# Minibinder mutations against a Verrucomicrobiota hydroxylase-domain protein

The target is an aspartyl/asparaginyl/proline hydroxylase domain-containing protein from an unclassified member of the Verrucomicrobiota. The site is a helical surface of nonpolar and aromatic side chains interspersed with charged ones.

Target sequence, possibly one domain of the protein: MSFLNSNAFTFLYPLEDYWKEIRAEYDAMASSSVKWQEPIHNGKWDVIGFRFLDQDLPENKLRAPITSAICDSIPGIHTYGFSIMKPGCEIHPHVGYSNKVLRGHLGLYSNPHSALKVGEDIRGWKEGEVFVFDDTTLHSAWNRGETTRVILLFDFDKS

Starting 64-residue binder: QKSRKEQFIQQLISVLQKLEEEIIEIIENNSPDDEEAQIKIKYILERMEPISQFILRLAFKENR

Predicted starting complex, target first:
Amino acid sequence: MSFLNSNAFTFLYPLEDYWKEIRAEYDAMASSSVKWQEPIHNGKWDVIGFRFLDQDLPENKLRAPITSAICDSIPGIHTYGFSIMKPGCEIHPHVGYSNKVLRGHLGLYSNPHSALKVGEDIRGWKEGEVFVFDDTTLHSAWNRGETTRVILLFDFDKS
Amino acid sequence: QKSRKEQFIQQLISVLQKLEEEIIEIIENNSPDDEEAQIKIKYILERMEPISQFILRLAFKENR
């Protein structure tokens, strides 16, 4: 299976334990999102970054202190932020930048018409649930529902 | 030995300790008159306060 579940990574449990606090911080800063700059989507994919390739974005972290504290406690954390797919969003097939990390998603807002495909496996998101996958496997995502899908996305060391 | 909640509180305390170390490093490596350094310290202190309140809530709140 292309997806790993969070019980293989016990240091991720606080994300599931305190997901409502994380979602509340997203709700308070949702208007601060910016369009994702890579041309691998149809213009409906926005982000709020807190850490990107080991570089902190301190003004955003100030607005999400609980999210940042939880993520900063993850061993080997490299990148994390909110990933926002508006209705009709298509993220085209692509591969990630490094085979040294794994990618995790925490569901914050979801609908049954949104999904992620990793290799041959397809799944949606559940609010408060974490899953992990290797993003160097070809993957794509879509939101064909009428509501916005929001997750916390994070990259951490494989080992 | 420690519960999952107690382990998480210890992790949050470690986050605060690292933020404190960042403040000390900024103080040691910059002039007191450096305005950019002052702003960095201010941001770190402002982040520490909600984390401290979260720790108190976890340690002393007894609902669920």

All structures and binding effects described here, however plausible, are computed rather than measured.

Initially, binder helix 1 places R4 against target Y13 and D17, F8 against P14, Y18 and I70, and L12 and V15 against A69. Helix 2 runs from target E59 and L62, past P65, to I66 and Y18. Each mutant is made from, and compared with, the incumbent, meaning the best design so far.

## 1. R47Y

R47Y, in helix 2, is predicted to strengthen binding greatly. The arginine lay against target K61 and L62, putting its positive charge near the lysine's. Tyrosine rests on target K61 and S68 and hydrogen-bonds to D72 and the backbone of S68 and A69. Relief of repulsion and the new bonds probably both contribute. This mutant becomes the incumbent.

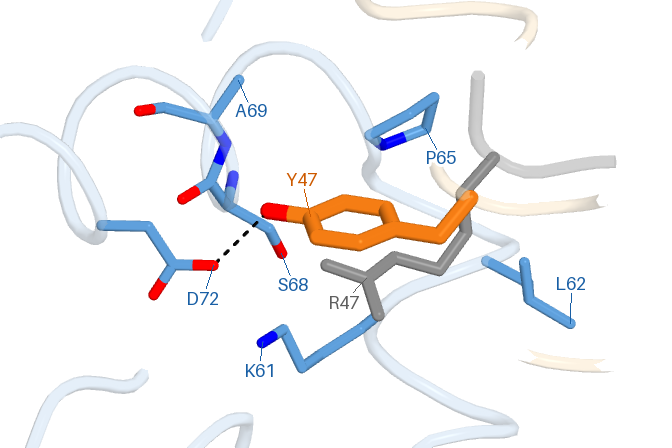
R47Y, with the old side chain gray, the new one orange, and target K61, L62, P65, S68, A69 and D72 blue. In every panel, a dashed line is a polar contact in that particular model; the description keeps to bonds found in a majority of the models.

## 2. R4K, F8Y, F54Y

With R4K, F8Y and F54Y, the binder is far less likely to bind, by the model. R4 formed a salt bridge with target D17, while both phenylalanines met Y18 and I70. Added hydroxyls may suit that largely nonpolar patch poorly, but no reliable pose emerges, and the cause cannot be isolated. The incumbent stays.

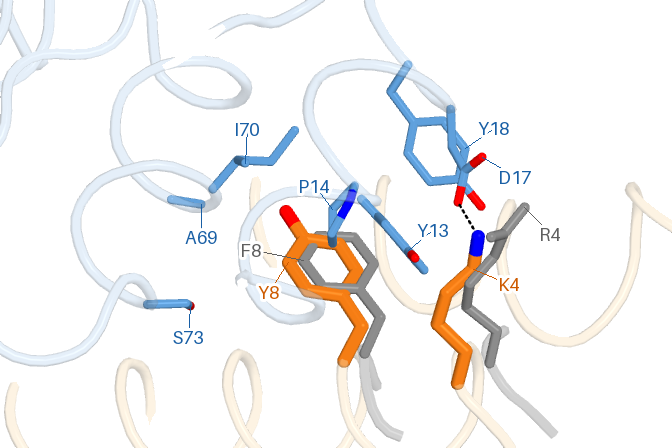
F8Y and R4K with target Y13, P14, D17, Y18 and I70.

## 3. Y43F

Y43F, in helix 2, leaves predicted binding about the same. Phenylalanine keeps the tyrosine's contacts with target P58 and L62 and also touches E59, suggesting that the hydroxyl is dispensable. The mutation is not kept.

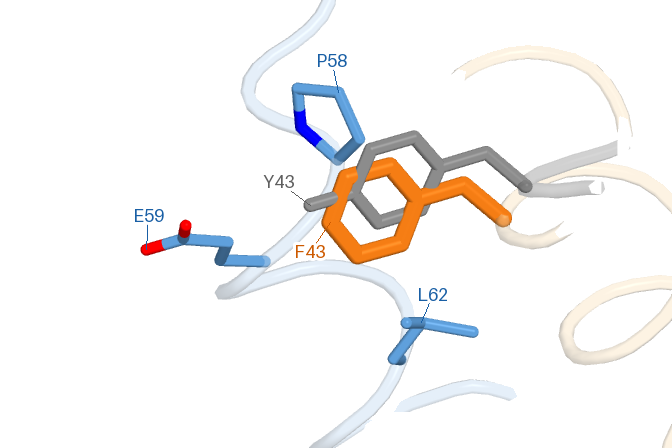
Y43F with target P58, E59 and L62.

## 4. F8L, Y47F, L58I

The modelled interface deteriorates sharply with F8L, Y47F and L58I, and the mutant, which has no dependable pose, is discarded. Y47F removes the hydroxyl available to target D72, F8L removes a ring from P14, Y18 and I70, and L58I reshapes a contact with Y18. Any of these could be responsible.

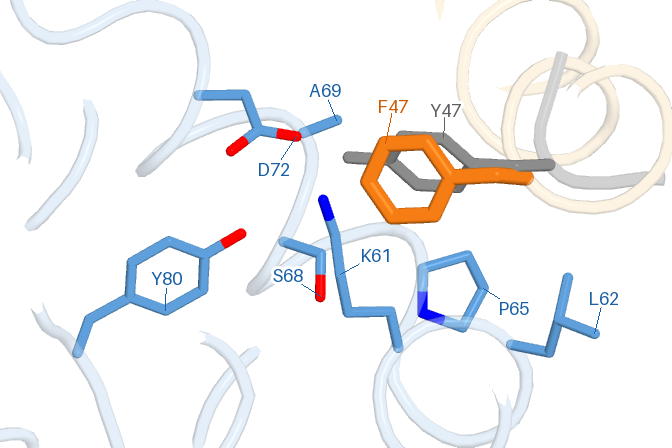
Y47F, laid onto the earlier design's pose, with target K61, S68, A69 and D72.

## 5. Q11M

Q11M, in helix 1, makes no appreciable difference to predicted binding. Methionine lies against target S73, which glutamine only grazed. However, binder L12 loses target A69 and binder V15 loses D72 and S73, perhaps offsetting the gain. The incumbent is retained.

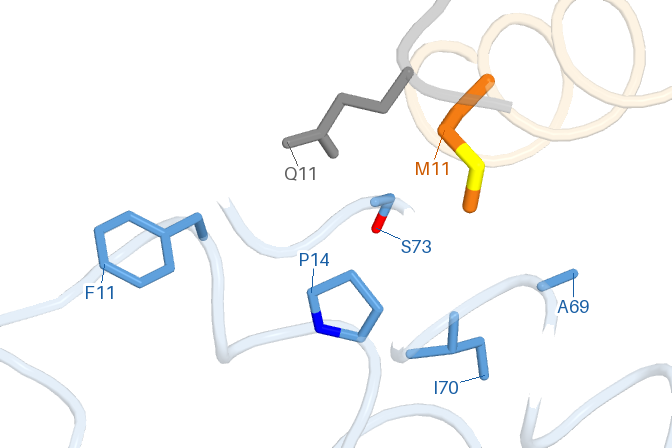
Q11M with target F11, P14 and S73.

## 6. K40R, P50L

Together, K40R and P50L in helix 2 are predicted to strengthen binding. Neither residue at position 40 holds a steady target contact, and leucine, like proline, sits on target P65. Binder F54 even loses target Y18 and I70, so the contacts do not explain the gain. Replacing proline may steady the helix, though that effect is not isolated. Both mutations enter the incumbent.

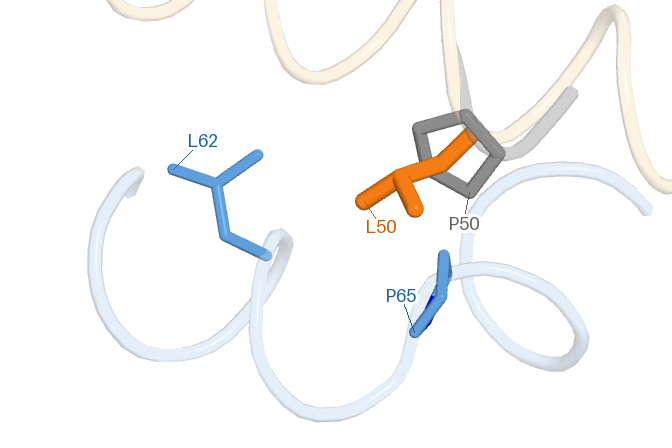
P50L with target L62 and P65.

## 7. Q11M

On the new incumbent, Q11M leaves the modelled interface about as good as before. Glutamine brushed target F11, P14 and S73, whereas methionine settles against F11 and S73. An unfavorable approach of binder E62 to target E21 also disappears, yet no clear benefit follows, and the mutant is set aside.

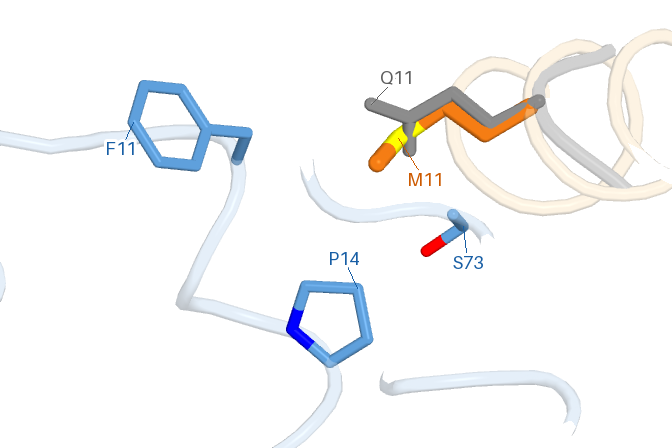
Q11M with target F11, P14 and S73.

## 8. Y43F

With Y43F, the binder is again about equally likely to bind, by the model. Either ring covers target P58 and L62, and phenylalanine adds E59. Binder E62 also loses its proximity to target E21, apparently with little consequence. Tyrosine stays.

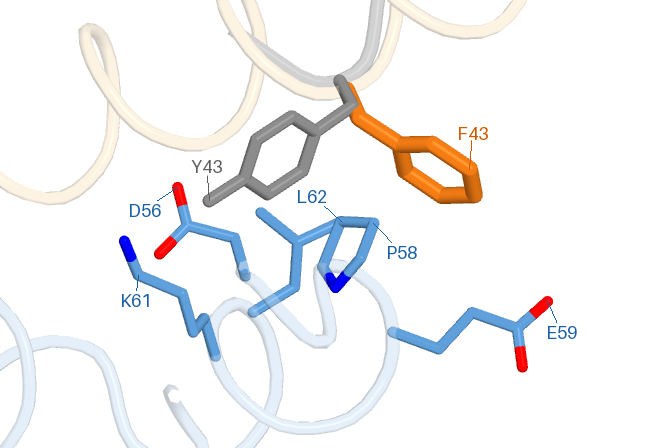
Y43F with target P58, E59 and L62.

## 9. Q11M, L58V, K61E

The modelled interface improves with Q11M, L58V and K61E. Methionine meets target F11 and S73, and the shorter valine largely withdraws from target Y18. In the loop after helix 2, binder E61 contacts and hydrogen-bonds to Y18, where lysine had no steady partner. Binder F54 regains target Y18 and I70, and binder R57 rests on target E21.

Since Q11M alone was neutral, the rearrangement around Y18 is the likelier source of the gain, although the mutations may cooperate. All three are carried forward.

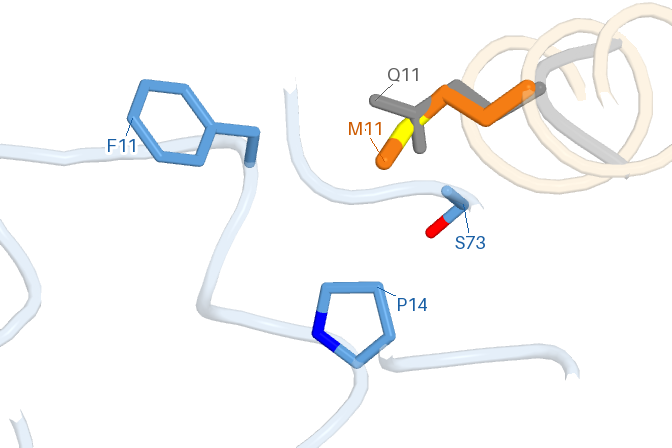
Q11M with target F11, P14 and S73.

## 10. L12A

L12A, in helix 1, is predicted to weaken binding severely. Leucine reached target A69, whereas alanine holds no lasting contact. Because A69 is small, the binder probably must supply the bulk that fills this space. New contacts from binder L50 and V58 do not compensate, and leucine is retained.

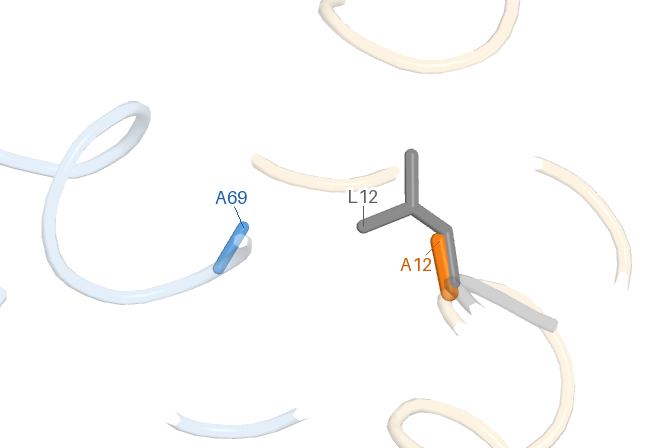
L12A with target A69.

## 11. R57Q, F60S

Predicted binding is essentially unchanged by R57Q and F60S in helix 2. Glutamine gives up the arginine's salt bridge with target E21, and position 60 has no steady partner before or after. The bridge appears expendable, perhaps because solvent competes for it. Neither mutation is adopted.

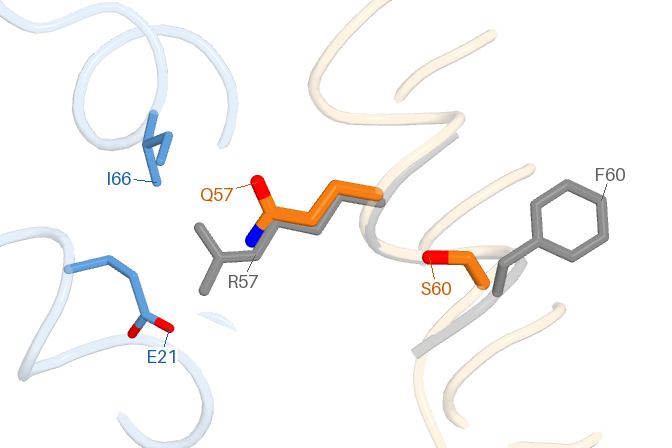
R57Q and F60S with target E21 and I66.

## 12. F54T

F54T, in helix 2, makes the binder less likely to bind, by the model. Phenylalanine spanned target Y18, I66 and I70, while threonine scarcely reaches I66. A small polar side chain presumably leaves this hydrophobic patch underfilled. The incumbent stands.

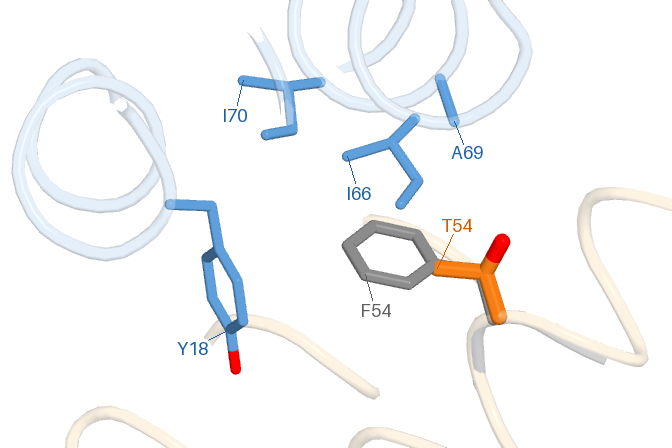
F54T with target Y18, I66, A69 and I70.

## 13. R57N

The modelled interface holds steady with R57N. Asparagine loses the arginine's contact and salt bridge with target E21, while binder V58 closes onto target Y18. This single mutation supports the inference that the bridge adds little overall. It is not retained.

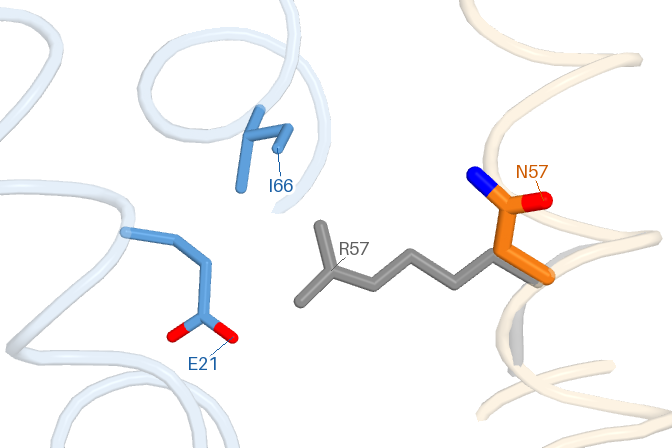
R57N with target E21 and I66.

## 14. Q1H, R57Q

Q1H and R57Q are predicted to have little effect on binding. The binder's N-terminal residue has no stable target contact in either form. Q57 only skims target E21 and I66, so the salt bridge is again lost without evident cost. The incumbent is unchanged.

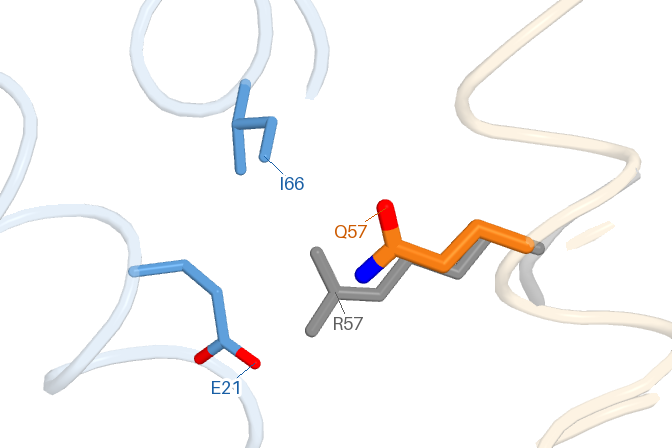
R57Q with target E21 and I66.

## 15. Y43R, F54L, R64L

Y43R, F54L and R64L are together predicted to weaken binding. R43 keeps target P58 and L62 and replaces a hydrogen bond to E59 with a salt bridge. L54 retains target I66 but loses Y18 and I70. At the binder's C-terminus, L64 gives up the arginine's contacts with target D17, Y18 and E21, including a backbone hydrogen bond and a salt bridge. These losses plausibly outweigh the new charge pair, but their shares are unknown. The mutant is dropped.

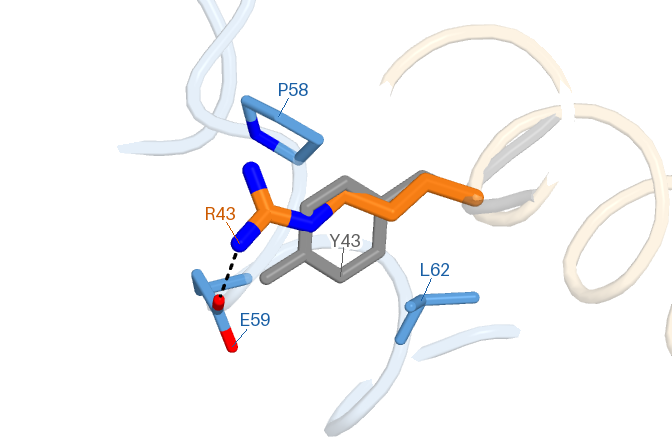
Y43R with target P58, E59 and L62.

## 16. L12G, Y47K, I51V

With L12G, Y47K and I51V, the modelled interface deteriorates badly, and no trustworthy pose is found. Binder L12 and I51 both covered target A69, and both shrink. Y47K removes the tyrosine's hydrogen bonds and would return a positive charge to the vicinity of target K61. Earlier results make positions 12 and 47 both suspect. The incumbent remains.

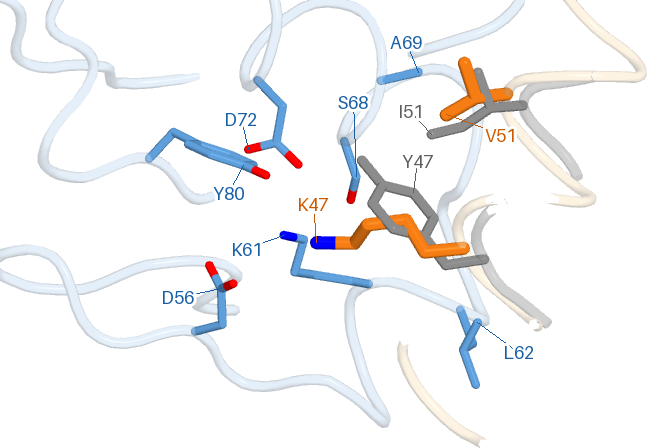
Y47K and I51V, laid onto the earlier design's pose, with target K61, S68, A69 and D72.

## 17. V15H, K18H, Y43M

The mutant carrying V15H, K18H and Y43M is less likely to bind, by the model. In helix 1, H15 gains a hydrogen bond to target D72 but loses the valine's contact with S73, and H18 loses the lysine's faint touch on D72. M43 keeps target P58, E59 and L62, without the hydrogen bond to E59. Binder I51 also leaves target A69. Looser packing may explain the decline, though no mutation can be singled out. None is kept.

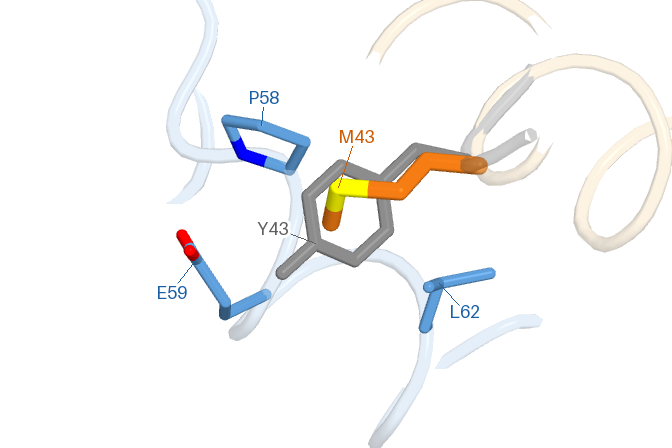
Y43M with target P58, E59 and L62.

## 18. L12F, Y43H, I51V

L12F, Y43H and I51V leave predicted binding roughly level. F12 extends the leucine's contact with target A69 to P14, I70 and S73, while binder F8 trades target I70 for Y13 and D17. V51 still meets target A69, but H43 keeps only P58, losing E59 and L62. Gains and losses may cancel. The incumbent is kept.

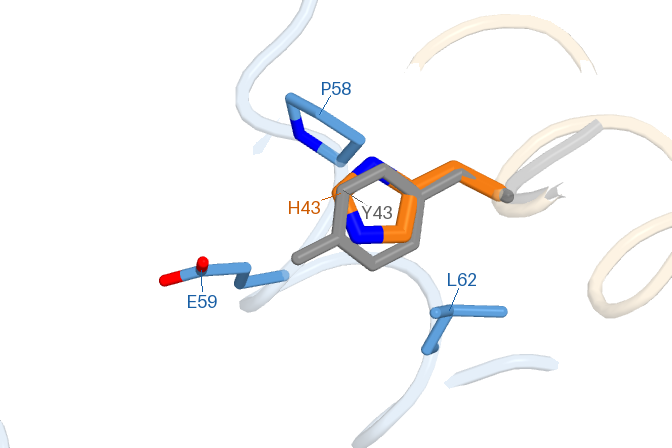
Y43H with target P58, E59 and L62.

## The best design and what the predictions favor

The best design comes from mutant 9 and carries Q11M, K40R, R47Y, P50L, L58V and K61E. Its interface is modelled with confidence, and it is predicted to be far more likely to bind than the starting design.

Final sequence: QKSRKEQFIQMLISVLQKLEEEIIEIIENNSPDDEEAQIRIKYILEYMELISQFILRVAFEENR

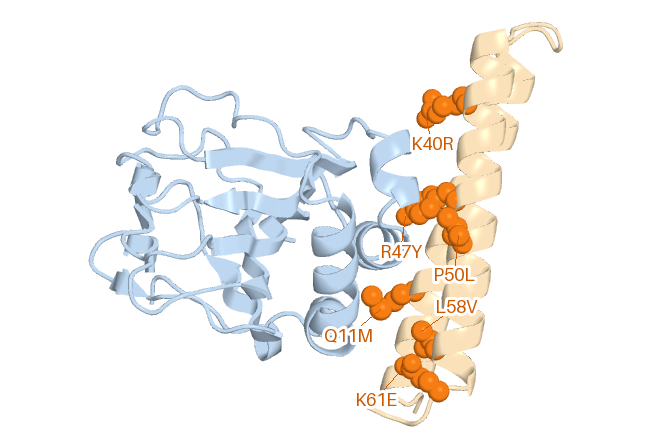
The final complex, with the target pale blue, the binder pale orange, and side chains that differ from the start as orange spheres.

The predictions favor three binder anchors, each supported by a single mutation. Position 47 suits tyrosine, which hydrogen-bonds to target D72 and the S68 and A69 backbone. Position 12 needs hydrophobic bulk over target A69, from leucine or possibly phenylalanine. Position 54 suits phenylalanine across target Y18, I66 and I70.

Evidence from combined mutations also favors keeping binder F8 on target P14, Y18 and I70, L50 on P65, E61 at Y18, and R64 at D17 and E21. Binder position 43 accepts tyrosine or phenylalanine over target P58 and L62, and position 57 does not need its salt bridge.

The changes to avoid, by the model, are a positive charge beside target K61, a small residue at binder position 12, and loss of the ring at binder position 54.